The surface this antibody covers is a patch of helices and loops on the mannitol-specific phosphotransferase enzyme IIA component. It has a largely nonpolar middle, with polar and charged residues around the rim. Our binder is an Fv, and we number residues sequentially along each chain.

Here is the target: MSNVLEPAQIRVGGIASSVEEAIAEAAGILVAAGAVTPEYQGYMLEREKSVSTYMGNLLAIPHGTNEGKDTILDSALSFVRYDAPIDWAGNEVRFVVGIAGKDGGHLEILSKIAIIFSDDDEVQKLLDAPDAEALYALLAEVNEA

And here is the starting binder: VH: QVQLQESGPGLVAPSQSLSITCTVSGFSLKKSEVNWVRQPPGKGLEWLGMIRGGGDTDYNSALKSRLSISKDNSKSQVFLKMNSLHTDDTARYYCARELFYFFDYWGQGTTVTVSS VL: DIVLTQSPASLSASVGETVTITCRASGNIGQFLAWYQQKQGKSPQLLVYYVDSLADGVPSRFSGSGSGTQYSLKINSLQPDDFGSYYCQHSSDSTTFGGGTKLEIK

This is the structural model for those sequences.
Amino acid sequence: MSNVLEPAQIRVGGIASSVEEAIAEAAGILVAAGAVTPEYQGYMLEREKSVSTYMGNLLAIPHGTNEGKDTILDSALSFVRYDAPIDWAGNEVRFVVGIAGKDGGHLEILSKIAIIFSDDDEVQKLLDAPDAEALYALLAEVNEA
Amino acid sequence: QVQLQESGPGLVAPSQSLSITCTVSGFSLKKSEVNWVRQPPGKGLEWLGMIRGGGDTDYNSALKSRLSISKDNSKSQVFLKMNSLHTDDTARYYCARELFYFFDYWGQGTTVTVSS
Amino acid sequence: DIVLTQSPASLSASVGETVTITCRASGNIGQFLAWYQQKQGKSPQLLVYYVDSLADGVPSRFSGSGSGTQYSLKINSLQPDDFGSYYCQHSSDSTTFGGGTKLEIK
């Protein structure tokens, strides 16, 4: 099973300042990784408009609607940390994790993320990490079987 | 493969205590959240409580005084204890793995009958 | 504590029909709503998570929707295998289930 996260899919200083821009940034990373077609971005935005993907604990998990499943080419995630929080439907977000799960891979990816973000101490380490390599080391478990 | 399997006493007298073991495989209890749910015959699902990877617990507020959840990570086992049983506690008891606010895997359940 | 009110409590329908089951929350629960299917004599199985995401292997004739306090599960073109009970669920520090909907063949 190939890795769902590589260092190139991690951004320490995300440039977006709005939900729409953050979704575009996440989608762009997934496109560059070869995981999705460019059309996936529209499905991610559509899903966020339906009901927000805010998870609590400074996290949002934008992902596409079920109608967009054919735009997913491979399972992957993107990870962007923002220095300035994004106002995400009235909530502060510092982490935007874009998710693409091919052929039922969403739950597998989500299980890997849930281990990390369910632990407040681990979330604090993600906030304090000095660079992308430190973030990748903290996130390495997402690639474990 | 992720699996959960409950093991319990079958028949228990009123006023006594219930002990059920959930044995898991295919995942680590140190990194996972496990929930207990019961279902009386012909009735709906009732959440009982949960234990987190670090050992912290939460309980159904209506049942909290009678419940205790613990685990043994090295044996891959989660334990449910319920004191002061009533006949209303007759149910099928399930353990389930929680994945970020929903339950992705359930055990097959074990039936406990509380009867004199 | 959040209370989930599920309706109807029971529903009779024929193969090929479309049905909708509703779940009302006593407060805003955002995306943190799931649906489970339970066939007679079996354990519950995850059907839908985060309002509208289908669990692995769930056919596209199932769909979830809603936001805030009002949520729905829709089953298009009912198949014989779809009859059973359905439960909505919300989880935070604690977990609550709706009262259930029993879907029976007419």

Every structure and binding outcome here is computed by a model, and none is measured. Each variant is built on the best design so far, which we call the parent.

## Variant 1

The binder with light-chain Q31W/Y49H should bind far less avidly than the parent. In the parent, Q31 hydrogen-bonds to target R47 and the backbone of T53 and Y54, while Y49 rests against target H106, L107 and L110. Tryptophan cannot reproduce glutamine's bonding pattern, and histidine offers less nonpolar surface. The model cannot place this variant reliably, so these explanations are only inferences.

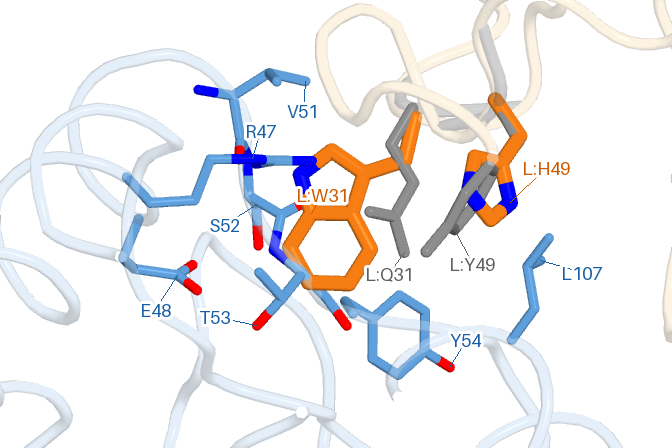
Light-chain Q31W/Y49H is laid onto the parent's pose near target R47, Y54 and L107, with old side chains gray, new ones orange and target residues blue. The close-ups each come from a single predicted structure, whose polar contacts are dashed; some don't hold up in repeat predictions, and the text doesn't count them.

## Variant 2

Next is light-chain Y49F/Y50R, predicted to bind much less strongly than the parent. Y50 normally lies against target M55, I61 and L110. Arginine would bring charge to that greasy patch, close to target R47, while Y49F removes a hydroxyl. No trustworthy pose emerges to tell us which matters.

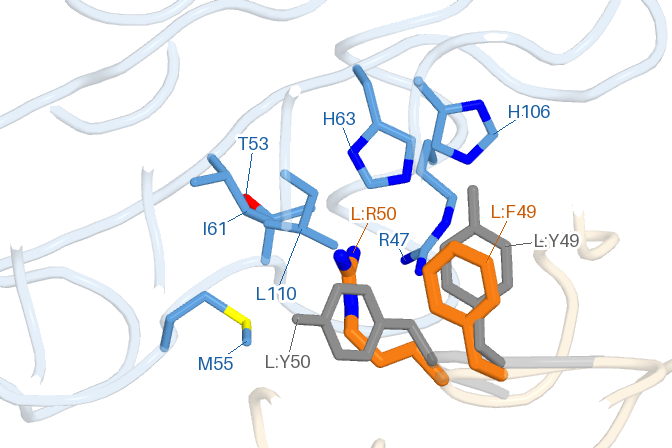
Light-chain Y49F/Y50R is shown with target R47, M55, H106 and L110.

## Variant 3

Light-chain Q31L/Y49W/D56L: predicted binding is sharply down against the parent. Leucine at 31 gives up side-chain hydrogen bonding, tryptophan enlarges the ring at 49, and D56, which touches target G104, loses its charge. The placement is uncertain, and we cannot separate the effects.

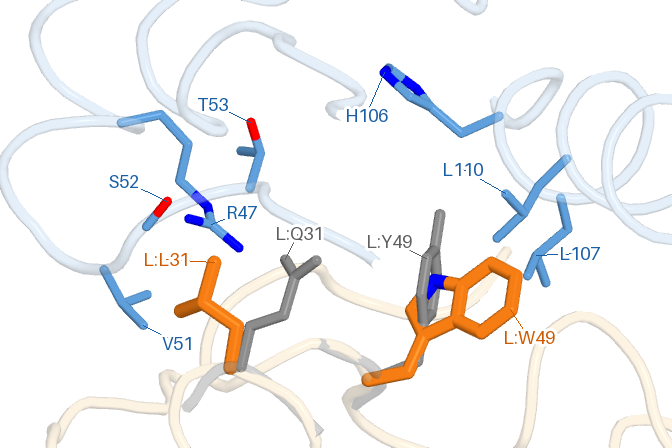
Light-chain Q31L/Y49W is laid onto the parent's pose near target R47, T53 and L107.

## Variant 4

With light-chain Y50R/D56I, modelled binding worsens greatly, again without a dependable pose. Both variants containing Y50R fare badly, which suggests that the patch around target M55 prefers a ring to a charge, although arginine is never tested alone.

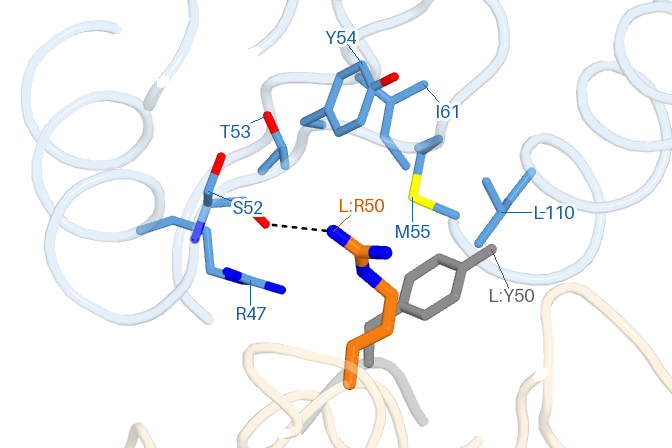
Light-chain Y50R is shown with target R47, M55, I61 and L110.

## Variant 5

Now we make light-chain G30Y/D52Y, and the predicted outcome is a steep decline. The parent's D52 forms a salt bridge with target R47, which tyrosine cannot do. G30 only grazes target V51, and a large ring there may crowd the loop. Without a credible pose, either could be responsible.

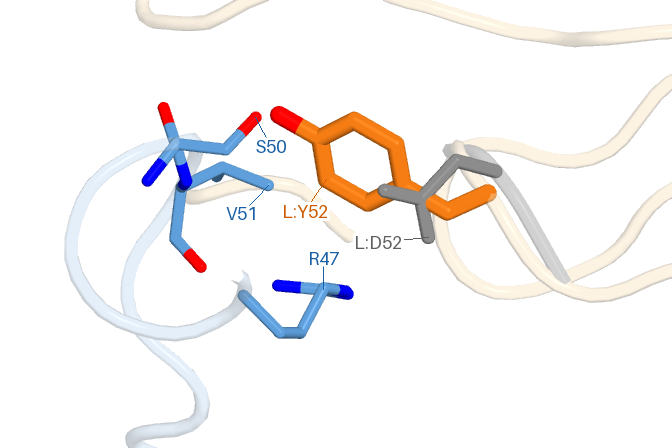
Light-chain D52Y is laid onto the parent's pose beside target R47, S50 and V51.

## Variant 6

Heavy-chain G54K with light-chain S94T is predicted to enhance affinity over the parent. Glycine had no lasting target contact, whereas lysine just reaches target D119, D120 and D121. Light-chain position 94 makes no consistent contact before or after. A positive charge near this acidic stretch is the plausible explanation, though the edits come together. We carry both forward.

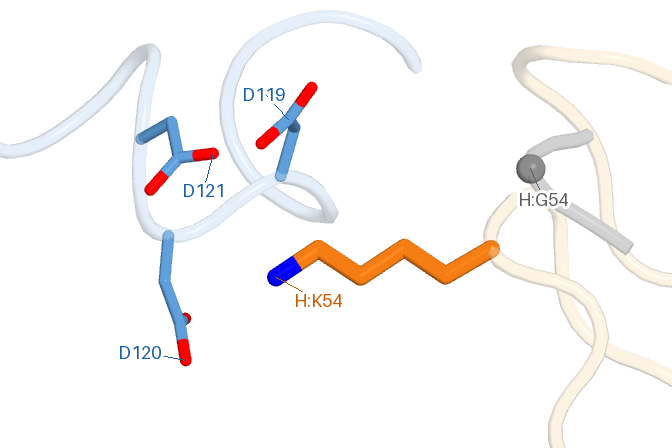
Heavy-chain G54K is shown with target D119, D120 and D121.

## Variant 7

The binder with heavy-chain F100L and light-chain Q31M/S53T should bind far less avidly than its new parent. F100, in CDR-H3, nestles among target M55, L59, L110, I113, A114 and F117, while leucine keeps only M55 and A114. Methionine at 31 stays against the target but loses glutamine's hydrogen bonds, and T53 merely brushes target H63. Nonpolar and polar losses probably both contribute.

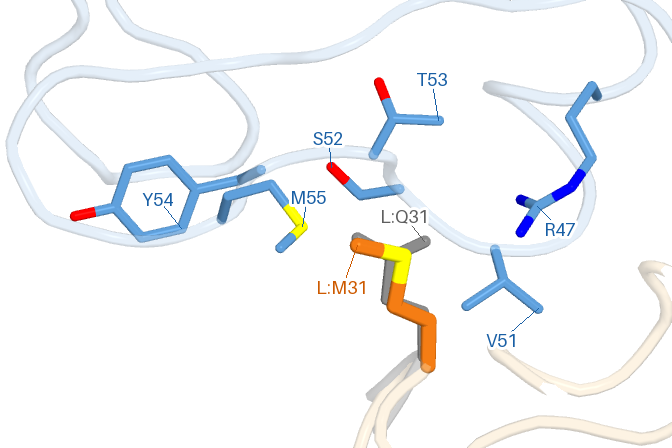
Light-chain Q31M is shown with target R47, V51, T53, Y54 and M55.

## Variant 8

We turn to heavy-chain K31R/L99Y, predicted to bind less strongly than the parent. Arginine keeps lysine's contact with target I115 and its salt bridge to E141, and tyrosine, like leucine, touches target S111. Heavy-chain K54 even gains a salt bridge to target D119. The contacts do not explain the decline.

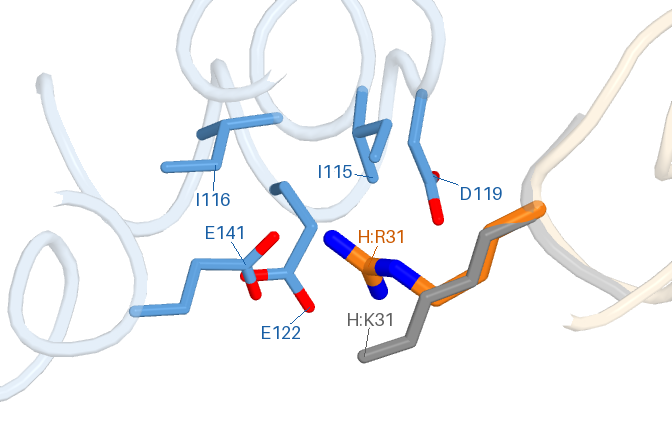
Heavy-chain K31R is shown with target I115, D119 and E141.

## Variant 9

Heavy-chain F100L with light-chain F32Y: predicted binding is down. Leucine again loses much of phenylalanine's reach. Tyrosine at 32 trades contact with target M55 for a hydrogen bond to the backbone of target Y54. That bond seems insufficient to pay for the lost nonpolar contact.

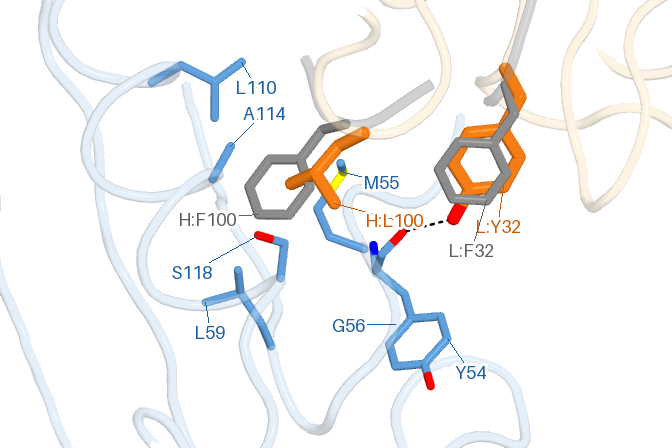
Heavy-chain F100L and light-chain F32Y are shown with target Y54, M55, L59 and A114.

## Variant 10

With heavy-chain F102W and light-chain Y49F, expected binding worsens greatly. Both original rings lean on target L107 and L110. A larger ring at 102 may crowd that shared surface, or the hydroxyl at 49 may matter. The model finds no convincing arrangement that could settle it.

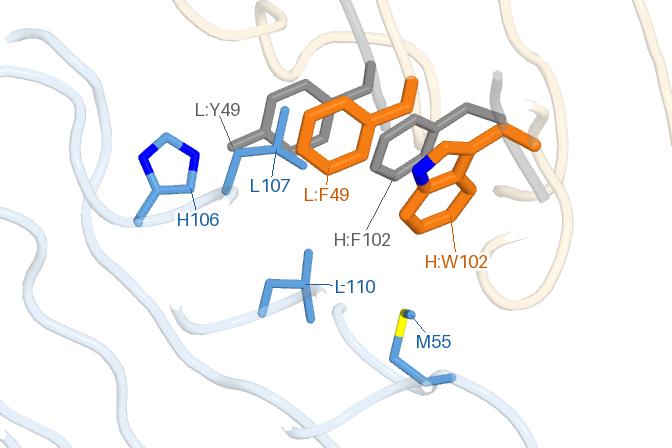
Heavy-chain F102W and light-chain Y49F are shown with target H106, L107 and L110.

## Variant 11

Here we combine heavy-chain F100L with light-chain V51T/D52N, and the computed outcome is a decline. Leucine retains only target M55 and A114, and threonine still touches target V51. Asparagine hydrogen-bonds to target R47 and S50 but cannot keep the salt bridge. New polar contacts, from heavy-chain K54 to target D119 and light-chain S53 to target H63, apparently fail to compensate.

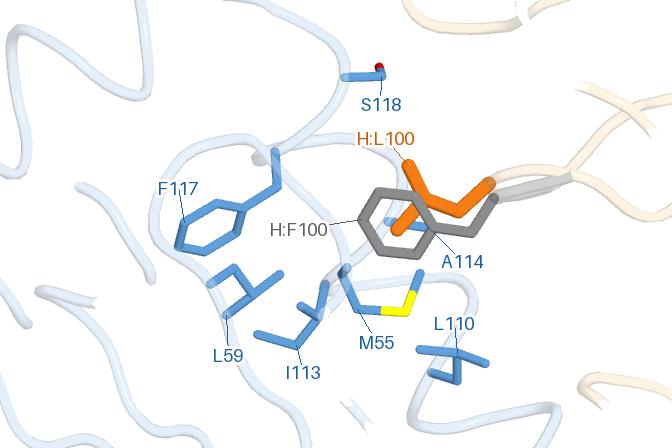
Heavy-chain F100L is shown with target M55, L59, I113, A114 and F117.

## Variant 12

Light-chain V51L/S53D is predicted to reduce affinity relative to the parent. Leucine keeps valine's contact with target V51. Where serine only skimmed the target, aspartate forms a salt bridge with R47 and a hydrogen bond to H63. However, neighboring light-chain D52 loses its snug fit against target R47 and its backbone bond to N66, while gaining a bond to S50. This rearrangement may carry a cost, but the cause is unclear.

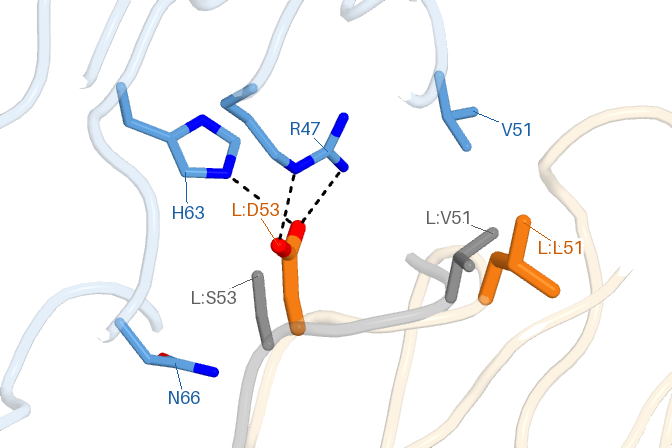
Light-chain V51L/S53D is shown with target R47, V51, H63 and N66.

## Variant 13

The binder with light-chain Y50W/V51M should bind about as avidly as the parent, which we keep. Tryptophan preserves tyrosine's contacts and adds target H63, while methionine still meets target V51. Gains elsewhere come with losses, including light-chain Q31's bond to the backbone of target Y54. In this pairing, a larger aromatic at 50 appears tolerated.

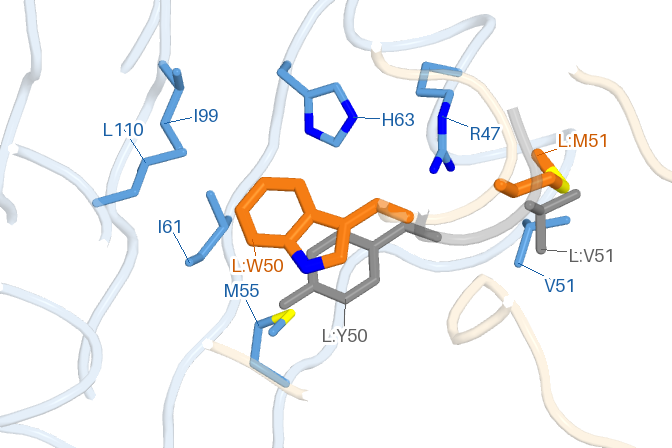
Light-chain Y50W/V51M is shown with target V51, M55, I61, H63 and L110.

## Variant 14

Next comes heavy-chain F100L with light-chain L54F, predicted to bind much less strongly than the parent. Leucine at 100 shows its familiar losses. F54 sits more firmly against target N66, and light-chain S53 gains hydrogen bonds, but light-chain Q31 loses its bond to target R47, and D52 its bond to N66. Every variant with F100L falls behind, whatever accompanies it, which points to a need for the ring.

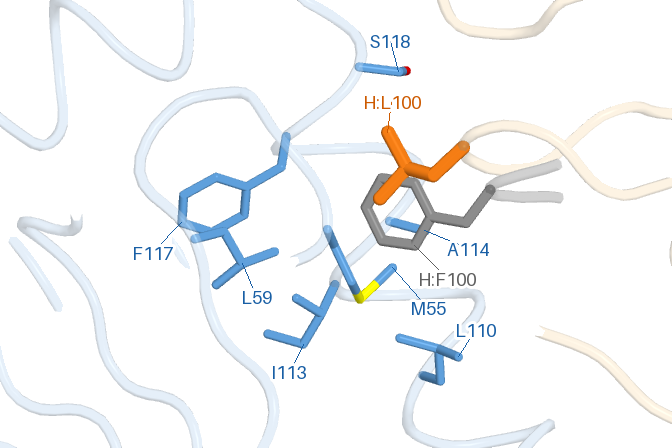
Heavy-chain F100L is shown with target M55, L59, L110, A114 and F117.

## Variant 15

Heavy-chain G53N/D56E/F102L: predicted binding is up against the parent. Asparagine adds a hydrogen bond to the backbone of target S118, where glycine had no stable contact. Position 56 stays out of regular contact, and leucine at 102 keeps target L107 while releasing L110. The new bond may help, and the ring at 102 looks dispensable, but no edit is isolated. All three go forward.

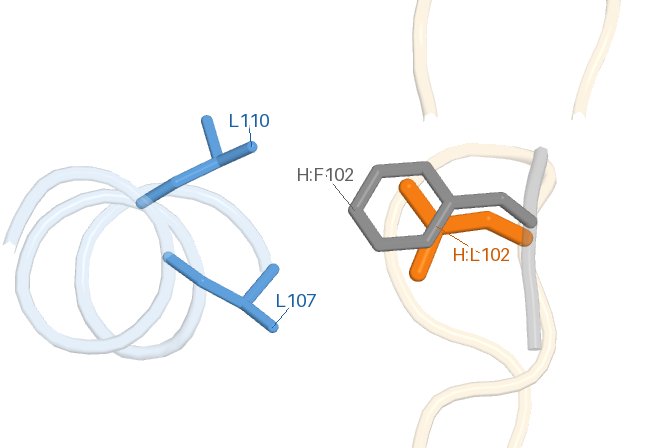
Heavy-chain F102L is shown with target L107 and L110.

## Variant 16

With heavy-chain L99I and light-chain S53D, predicted binding improves, and we keep both. Isoleucine holds leucine's contacts with target S111 and A114 and adds L110. Aspartate again engages target R47 and H63. Heavy-chain K31 regains its salt bridge to target E141, and light-chain D52 and L54 gain bonds to target S50 and N66, respectively. Light-chain Q31 and Y50 lose bonds to target R47, and Y49 loses one to L107. Since S53D also appears in a poorer variant, its value may depend on its company, or L99I may supply the gain.

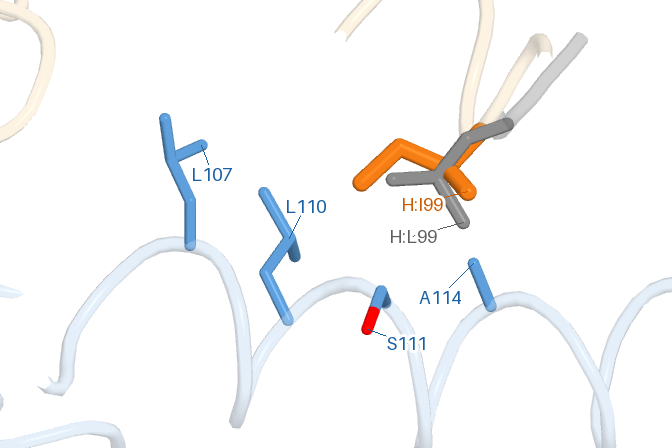
Heavy-chain L99I is shown with target L107, L110, S111 and A114.

## What the target asks of a binder

That last variant is our best overall, carrying heavy-chain G53N/G54K/D56E/L99I/F102L and light-chain S53D/S94T. Its interface is confidently modelled, and its predicted binding is far better than at the start.

Here is its sequence: VH: QVQLQESGPGLVAPSQSLSITCTVSGFSLKKSEVNWVRQPPGKGLEWLGMIRNKGETDYNSALKSRLSISKDNSKSQVFLKMNSLHTDDTARYYCAREIFYLFDYWGQGTTVTVSS VL: DIVLTQSPASLSASVGETVTITCRASGNIGQFLAWYQQKQGKSPQLLVYYVDDLADGVPSRFSGSGSGTQYSLKINSLQPDDFGSYYCQHSSDTTTFGGGTKLEIK

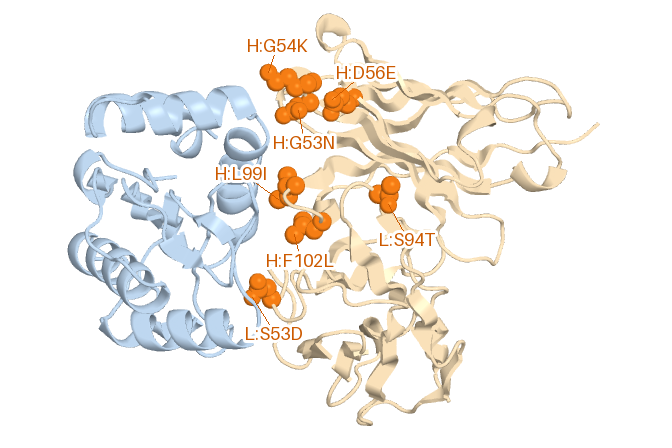
The final complex has the target in pale blue, the binder in pale orange and side chains that differ from the start as orange spheres.

In the nonpolar middle, the predictions favor phenylalanine at heavy-chain 100, reaching from target M55 to F117, with isoleucine beside it at 99. They also favor an aromatic at light-chain 50 and keeping tyrosine at light-chain 49.

Around the rim, they favor complementary charge: heavy-chain lysines at 31 and 54 facing target E141, D119 and D121, and light-chain aspartate at 52, possibly also 53, facing target R47. Light-chain glutamine at 31 and heavy-chain asparagine at 53 offer amides that can bond to the target's backbone.

They discourage leucine at heavy-chain 100, arginine at light-chain 50, bulky nonpolar replacements for light-chain Q31, and removing the charge at light-chain 52. All of these edits come in combinations, so the advice about any one position remains an inference.